Engineer: What is the most distinctive residue at this site?

Analyst: A cysteine, one residue from the end of the target's chain. The target is an ankyrin from Gammaproteobacteria, and the binder is a nanobody. Every structure and binding outcome here is a computer prediction rather than a measurement.

Engineer: The target's sequence is MSIKNLPADYLLAAQQGDIDKVKTCLALGVDINTCDRQGKTAITLASLYQQYACVQALIDAGADINKQDHTCLNPFLISCLNDDLTLLRIILPAKPDLNCVTRFWRCRPDACL

The starting nanobody is QVQLQESGGGLVQAGESLRLSCAASGGTSSIKSMGWFRQAPGKEREFVASIIVSSGRTYAMDFVKGRFTISRDNSKNTLYLQMNSLKPEDTAVYYCAASLLRFLDESAEDYAYWGQGTQVTVSS

Predicted structure:
Amino acid sequence: MSIKNLPADYLLAAQQGDIDKVKTCLALGVDINTCDRQGKTAITLASLYQQYACVQALIDAGADINKQDHTCLNPFLISCLNDDLTLLRIILPAKPDLNCVTRFWRCRPDACL
Amino acid sequence: QVQLQESGGGLVQAGESLRLSCAASGGTSSIKSMGWFRQAPGKEREFVASIIVSSGRTYAMDFVKGRFTISRDNSKNTLYLQMNSLKPEDTAVYYCAASLLRFLDESAEDYAYWGQGTQVTVSS
């Protein structure tokens, strides 16, 4: 694992649900809230790809569950949009900022379910 | 990994119709919505139409509204684009895309999987 690629390796590990690699990257000093070119943090990627154990591990490590990506999504919004009750049960105890719902509709007024 | 394969492109005359197909394979249960994009020579890729897998709700851009119809056969995991009244300005490579998000989405950034594209050429 190259230090130059540490953020990319961390984000890919979260997407793939590779919790051991996520923890290794954090121990090596990656910013837990680093994001990709689309603004997606590790916890947002894990949420989108339904890597539930990884979502929980990232919450336990102090990840920012509220940060919205460039399409104004975060883990709570993903759970609502996809009717993902498993994700919702993981996110709700972390007390997400529910004002994200208003910000989402202002950001994406043409979104249709 | 989800794989998308487009087919049905070709050369047609203005006013004619084509039906594009996109076969999805792999972990397709993760797909929540699908869409069509197109890219004309020298232009940026643009959104055409999308469909929510679970509900069948659709959305299409105004420039194709009434002429193109997006649909999906759930039993075959196949997305379609029926293109009627084709115009030379519809000439482009058409791409199938799939998203992990359950809503109608114009932004290419929200589509995780892409096909290789199929060429549609409309002569005057």

Numbering runs sequentially along each chain, with no antibody scheme. Substitutions are always in the binder, and the template is the best design so far.

The first trial changes two CDR3 residues, R to Y at position 102 and D to I at position 110. R102 hydrogen-bonds to the target's L81 and N82 and forms a salt bridge with D83, while the binder's D110 engages the target's T71 and R108. How would affinity compare?

Analyst: Predicted affinity is far lower, and no reliable pose emerges. Both salt bridges become impossible, which may explain it, but the two effects can't be separated.

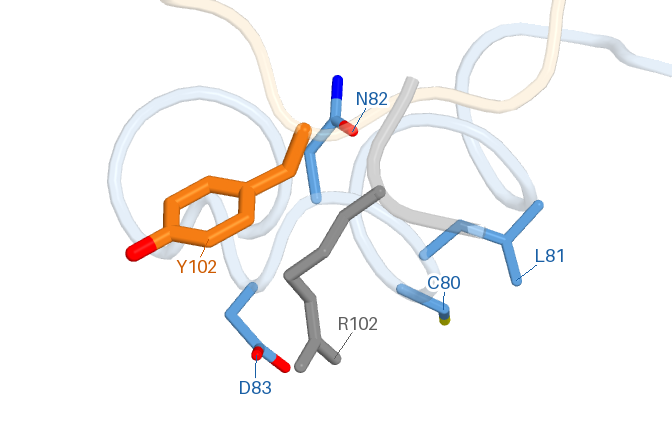
R to Y at position 102 near the target's L81, N82 and D83, with the old side chain gray, the new one orange and target residues blue. These views use one predicted model apiece and draw its polar contacts as dashes; the description keeps to bonds found in a majority of the models.

Engineer: Tell me whether binding responds to R to E at position 102 with L to I at position 104. R102 has those same partners, and L104 rests on the target's C112, their backbones hydrogen-bonded.

Analyst: It seems to: predicted binding weakens. E102 still holds N82 but loses L81 and D83, and I104 keeps only the backbone bond. An acid probably sits poorly near the acidic D83.

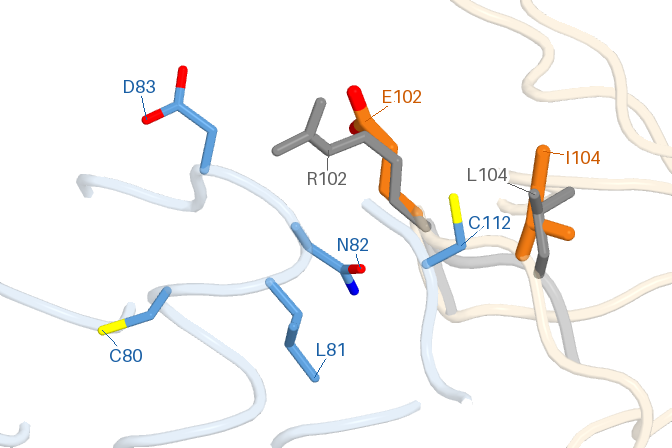
R to E at position 102 and L to I at position 104, with the target's L81, N82, D83 and C112.

Engineer: Take R to G at position 57, in CDR2, and L to F at position 104. R57 bonds to the backbone of the target's L113, and L104 lies against C112. Would binding remain the same?

Analyst: Yes, it is predicted to stay about the same, so the template stands. G57 has no lasting contact, while F104 keeps C112 and adds L113. Either both changes matter little or they cancel.

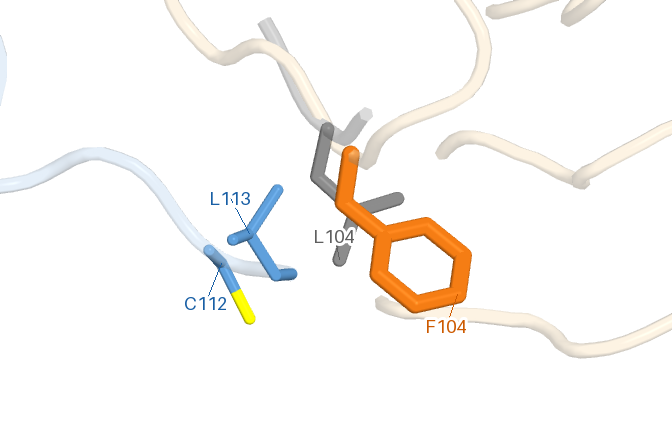
L to F at position 104, beside the target's C112 and L113.

Engineer: Now L to G at position 100 and A to W at position 112. L100 packs against the target's L48 and Y49, its backbone bonded to N82, and A112 grazes Y49. How well does this bind?

Analyst: Probably far less well, with no dependable pose predicted. Glycine removes a hydrophobic side chain and loosens the loop, and tryptophan may crowd it.

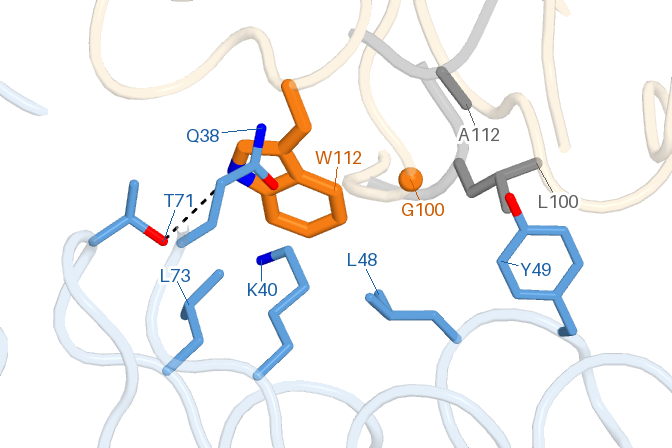
L to G at position 100 and A to W at position 112, with target residues including L48 and Y49.

Engineer: From the same leucine and alanine contacts, does L to M at position 100 with A to L at position 112 enhance binding?

Analyst: No, it reduces predicted binding. M100 keeps the leucine's partners, and L112 only brushes the target's Q38, L48 and Y49. The contacts don't explain the drop.

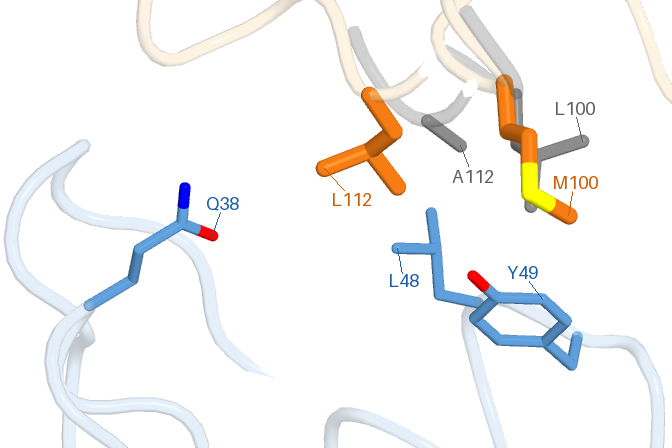
L to M at position 100 and A to L at position 112, near the target's Q38, L48 and Y49.

Engineer: Verdict on E to R at position 106 with D to F at position 110? E106 has no stable contact, and the binder's D110 holds the target's T71 and R108.

Analyst: Beneficial in the prediction, so both enter the template. R106 bonds to the backbone of the target's P109 and D110, forms a salt bridge with that aspartate and packs against C112. The binder's F47 and Y59 also reach C112, though F103 loses R108 and L113. F110 only skims T71 and R108, so I suspect the arginine's charge and reach matter more, but neither substitution appears alone.

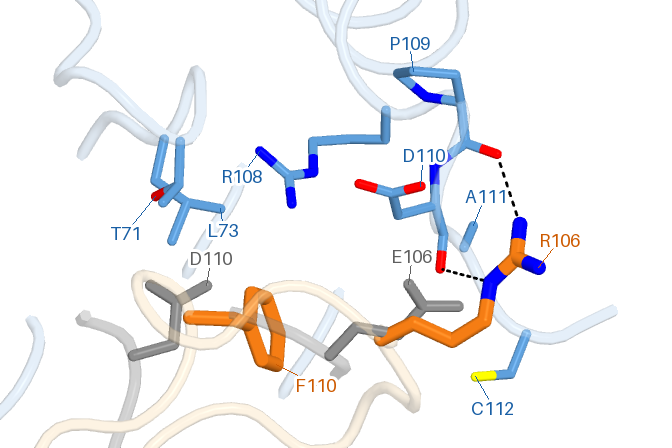
E to R at position 106 and D to F at position 110, with the target's T71, R108, P109, D110 and C112.

Engineer: Imagine the template with S to R at position 50 and Y to H at position 59, both in CDR2. S50 grazes the target's C112, and Y59 packs against it. How would affinity compare?

Analyst: It is predicted to be lower. R50 still hardly reaches C112, and H59, F47 and L104 all stop packing there. New contacts elsewhere apparently can't replace that nonpolar cover.

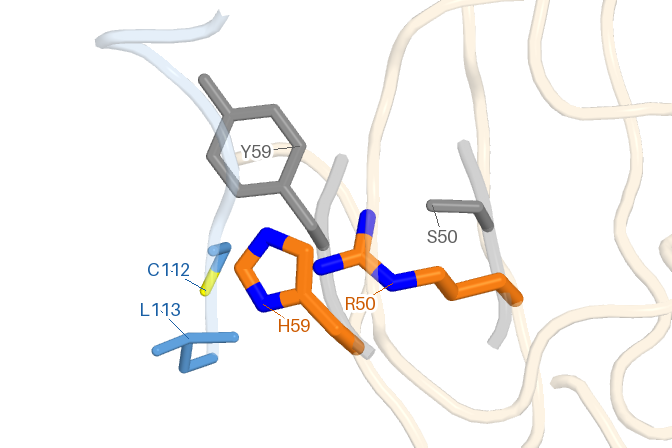
S to R at position 50 and Y to H at position 59, near the target's C112 and L113.

Engineer: Tell me whether L to F at position 100 with D to S at position 105 affects binding. L100 sits on the target's L48 and Y49. D105 pairs with R108 but also lies against the target's like-charged D110.

Analyst: It seems to: modelled binding weakens. F100 keeps its partners, and S105 bonds to the backbone of the target's A111. The salt bridge goes, and F47 and Y59 leave C112, which may outweigh any relief from repulsion.

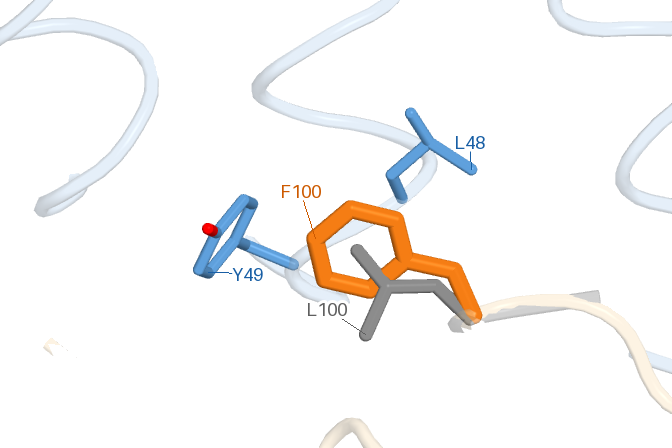
L to F at position 100, beside the target's L48 and Y49.

Engineer: Would binding stay the same with E to V at position 109 and F to L at position 110? E109 lightly touches the target's Q38, H70 and T71, and F110 skims T71 and R108.

Analyst: No, it is expected to decrease. Both new residues pack against T71, and L110 against R108 too. But the binder's L101 loses the target's I78 and L81, and F47 loses C112, so the local gain may disturb the wider fit.

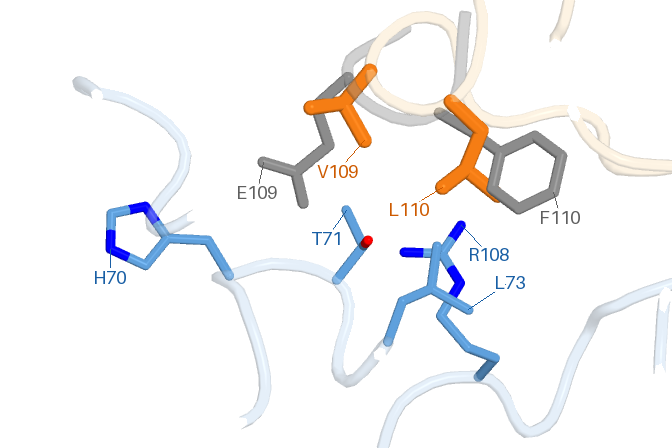
E to V at position 109 and F to L at position 110, near the target's H70, T71 and R108.

Engineer: How well does it bind after L to F at position 104 and S to G at position 107? L104 lies on the target's C112, and S107 brushes R108 and D110.

Analyst: Probably less well, by the prediction. The binder's F104 again adds L113 and G107 grazes R108, but F47 and Y59 lose C112. The ring may displace them, or glycine may slacken the loop.

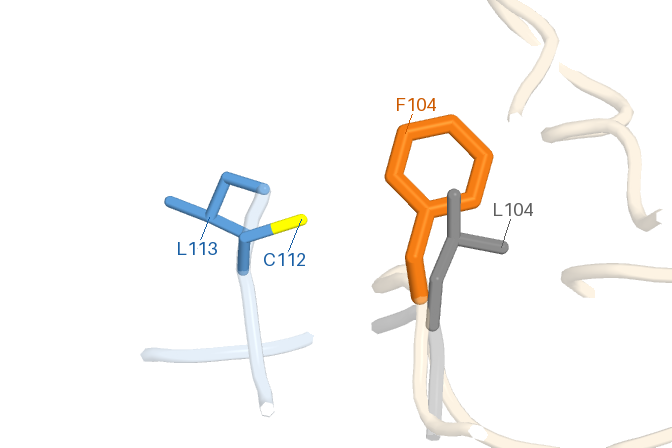
L to F at position 104, with the target's C112 and L113.

Engineer: Does L to S at position 100 with R to G at position 106 enhance binding? L100 covers the target's L48 and Y49, and R106 grips P109, D110 and C112.

Analyst: No, predicted binding falls steeply, and the pose is too uncertain to read. Two likely anchors disappear together, one hydrophobic and one charged.

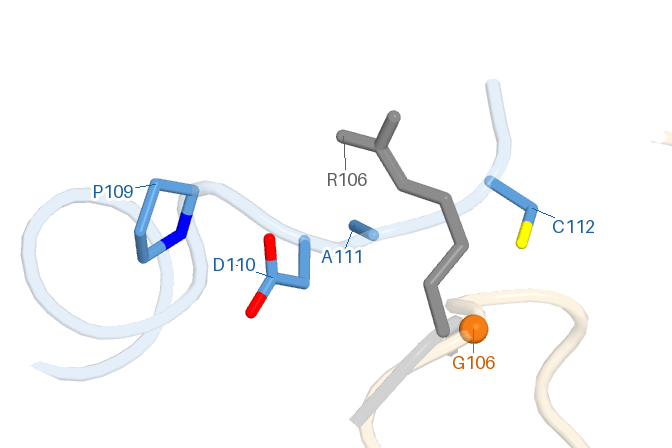
R to G at position 106, laid onto the template's pose, with the target's P109, D110, A111 and C112.

Engineer: Verdict on S to I at position 30, in CDR1, with R to K at position 102? S30 has no lasting contact, and R102 engages the target's L81, N82 and D83.

Analyst: Beneficial as computed, and both join the template. I30 packs against the target's Y49. K102 gives up the bond to L81 but packs against N82 and keeps the D83 salt bridge. Added hydrophobic contact with the charge preserved is a plausible reason.

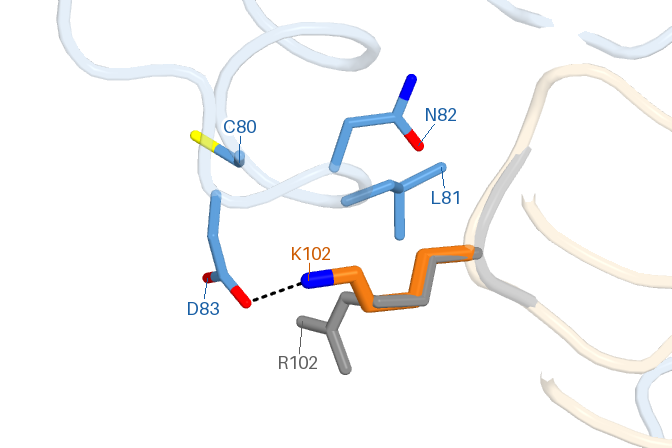
R to K at position 102, near the target's L81, N82 and D83.

Engineer: Imagine L to V at position 100 and L to E at position 101. L100 has the target's L48, Y49 and N82, and L101 nestles among L48, L73, I78 and L81. How would affinity compare?

Analyst: It is predicted to be far lower, and the pose moves. V100 loses the backbone bond to N82. E101 abandons I78 and L81, pairing with the target's K40 and bonding to T71, close to the acidic D69. A charge probably doesn't suit that hydrophobic pocket.

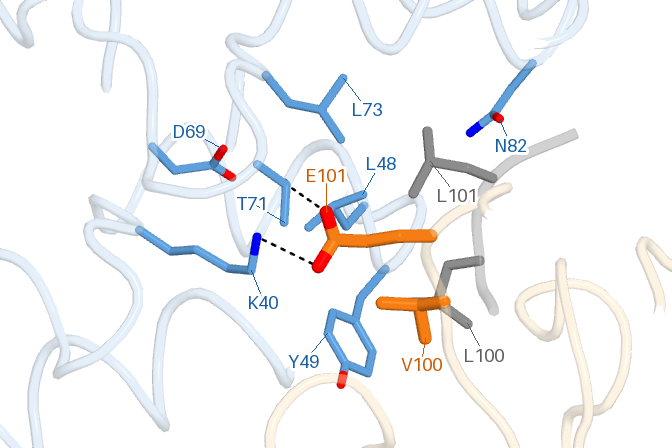
L to V at position 100 and L to E at position 101, with the target's K40, L48, Y49, D69, T71 and L73.

Engineer: Tell me whether R to K at position 106 with S to E at position 107 affects binding. R106 holds the target's P109, D110 and C112, and S107 grazes R108 and D110.

Analyst: It seems to: predicted binding weakens. K106 keeps the salt bridge and reaches L113 but loses the backbone bonds and C112, while E107 scarcely meets R108. Arginine's extra hydrogen-bond donors likely matter beyond its charge.

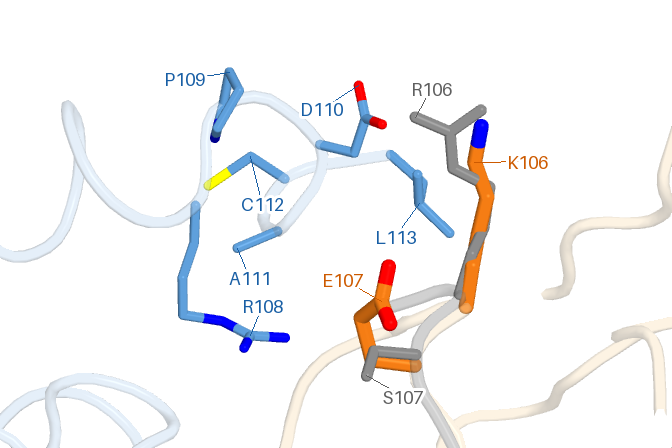
R to K at position 106 and S to E at position 107, with the target's R108 through L113.

Engineer: Would binding hold steady with D to P at position 105 and Y to D at position 113? D105 pairs with the target's R108, and Y113 packs against and hydrogen-bonds to Y49.

Analyst: No, it is predicted to decrease. Neither new residue keeps a contact. The binder's S107 and E109 pick up R108, but evidently not enough to compensate.

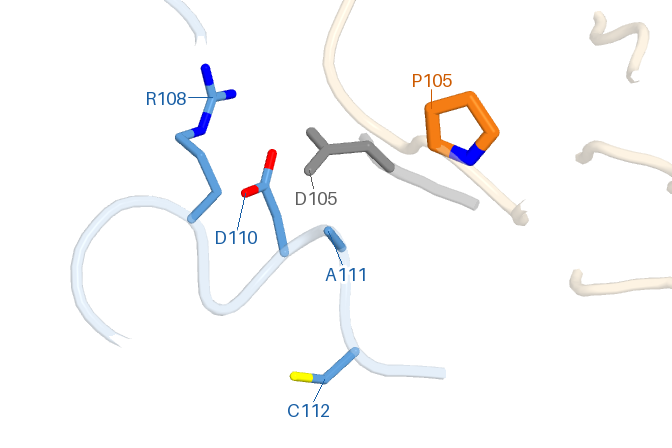
D to P at position 105, near the target's R108, D110, A111 and C112.

Engineer: And after L to I at position 101 and L to S at position 104? L101 fills the pocket of the target's L48, L73, I78 and L81, and L104 packs against C112 and bonds to its backbone.

Analyst: It probably binds better, according to the prediction, and both are kept. Each new residue retains the old partners, and Y113 stops packing against Y49, so the contacts don't explain the gain.

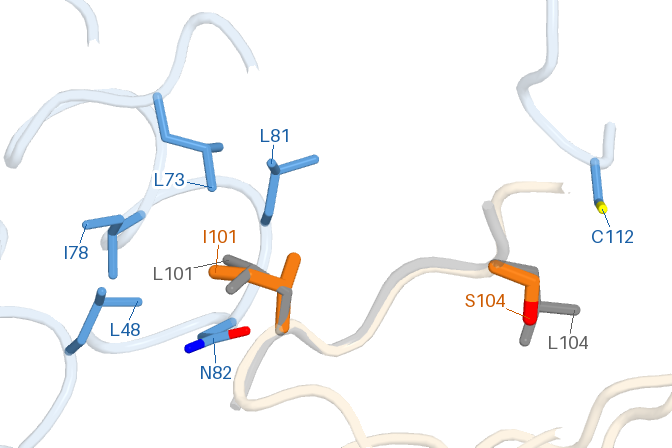
L to I at position 101 and L to S at position 104, with the target's L48, L73, I78, L81 and C112.

Engineer: Which design is best overall?

Analyst: That one, carrying I30, I101, K102, S104, R106 and F110. It is predicted to bind far better than the start, with a confidently modelled interface. Its sequence is QVQLQESGGGLVQAGESLRLSCAASGGTSIIKSMGWFRQAPGKEREFVASIIVSSGRTYAMDFVKGRFTISRDNSKNTLYLQMNSLKPEDTAVYYCAASLIKFSDRSAEFYAYWGQGTQVTVSS

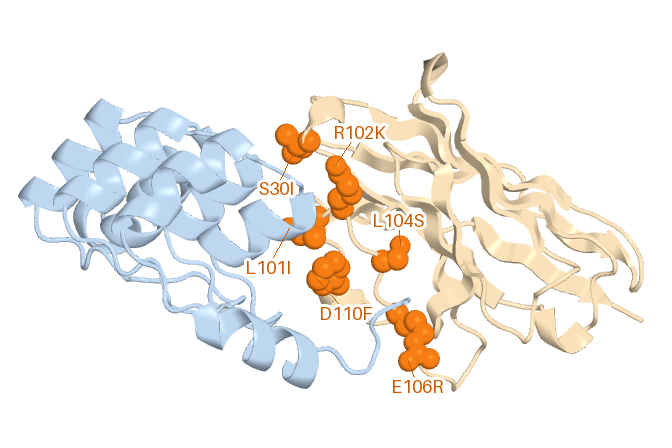
The final complex, target pale blue and binder pale orange, with side chains that differ from the start as orange spheres.

Engineer: What does this target want from a binder?

Analyst: Substitutions come in pairs, so single-position preferences are inferences, but the predictions favor an interface carried mostly by CDR3. On the target's helices, that means leucine at binder position 100 against L48 and Y49, an aliphatic residue at 101 in the neighboring pocket, and a positive charge at 102 for D83. The binder's I30 and Y113 add contact with Y49, and F103 rests on the target's F104, W105 and A111.

Along the target's tail, they favor aspartate at 105 for R108 and arginine at 106 for D110 and the nearby backbone. Serine suffices at 104 for the backbone bond to C112, with the binder's F47 and Y59 packed around that cysteine. They disfavor acids at 101 or 102, replacing L100, and gaining peripheral contacts at the expense of C112 or the hydrophobic pocket.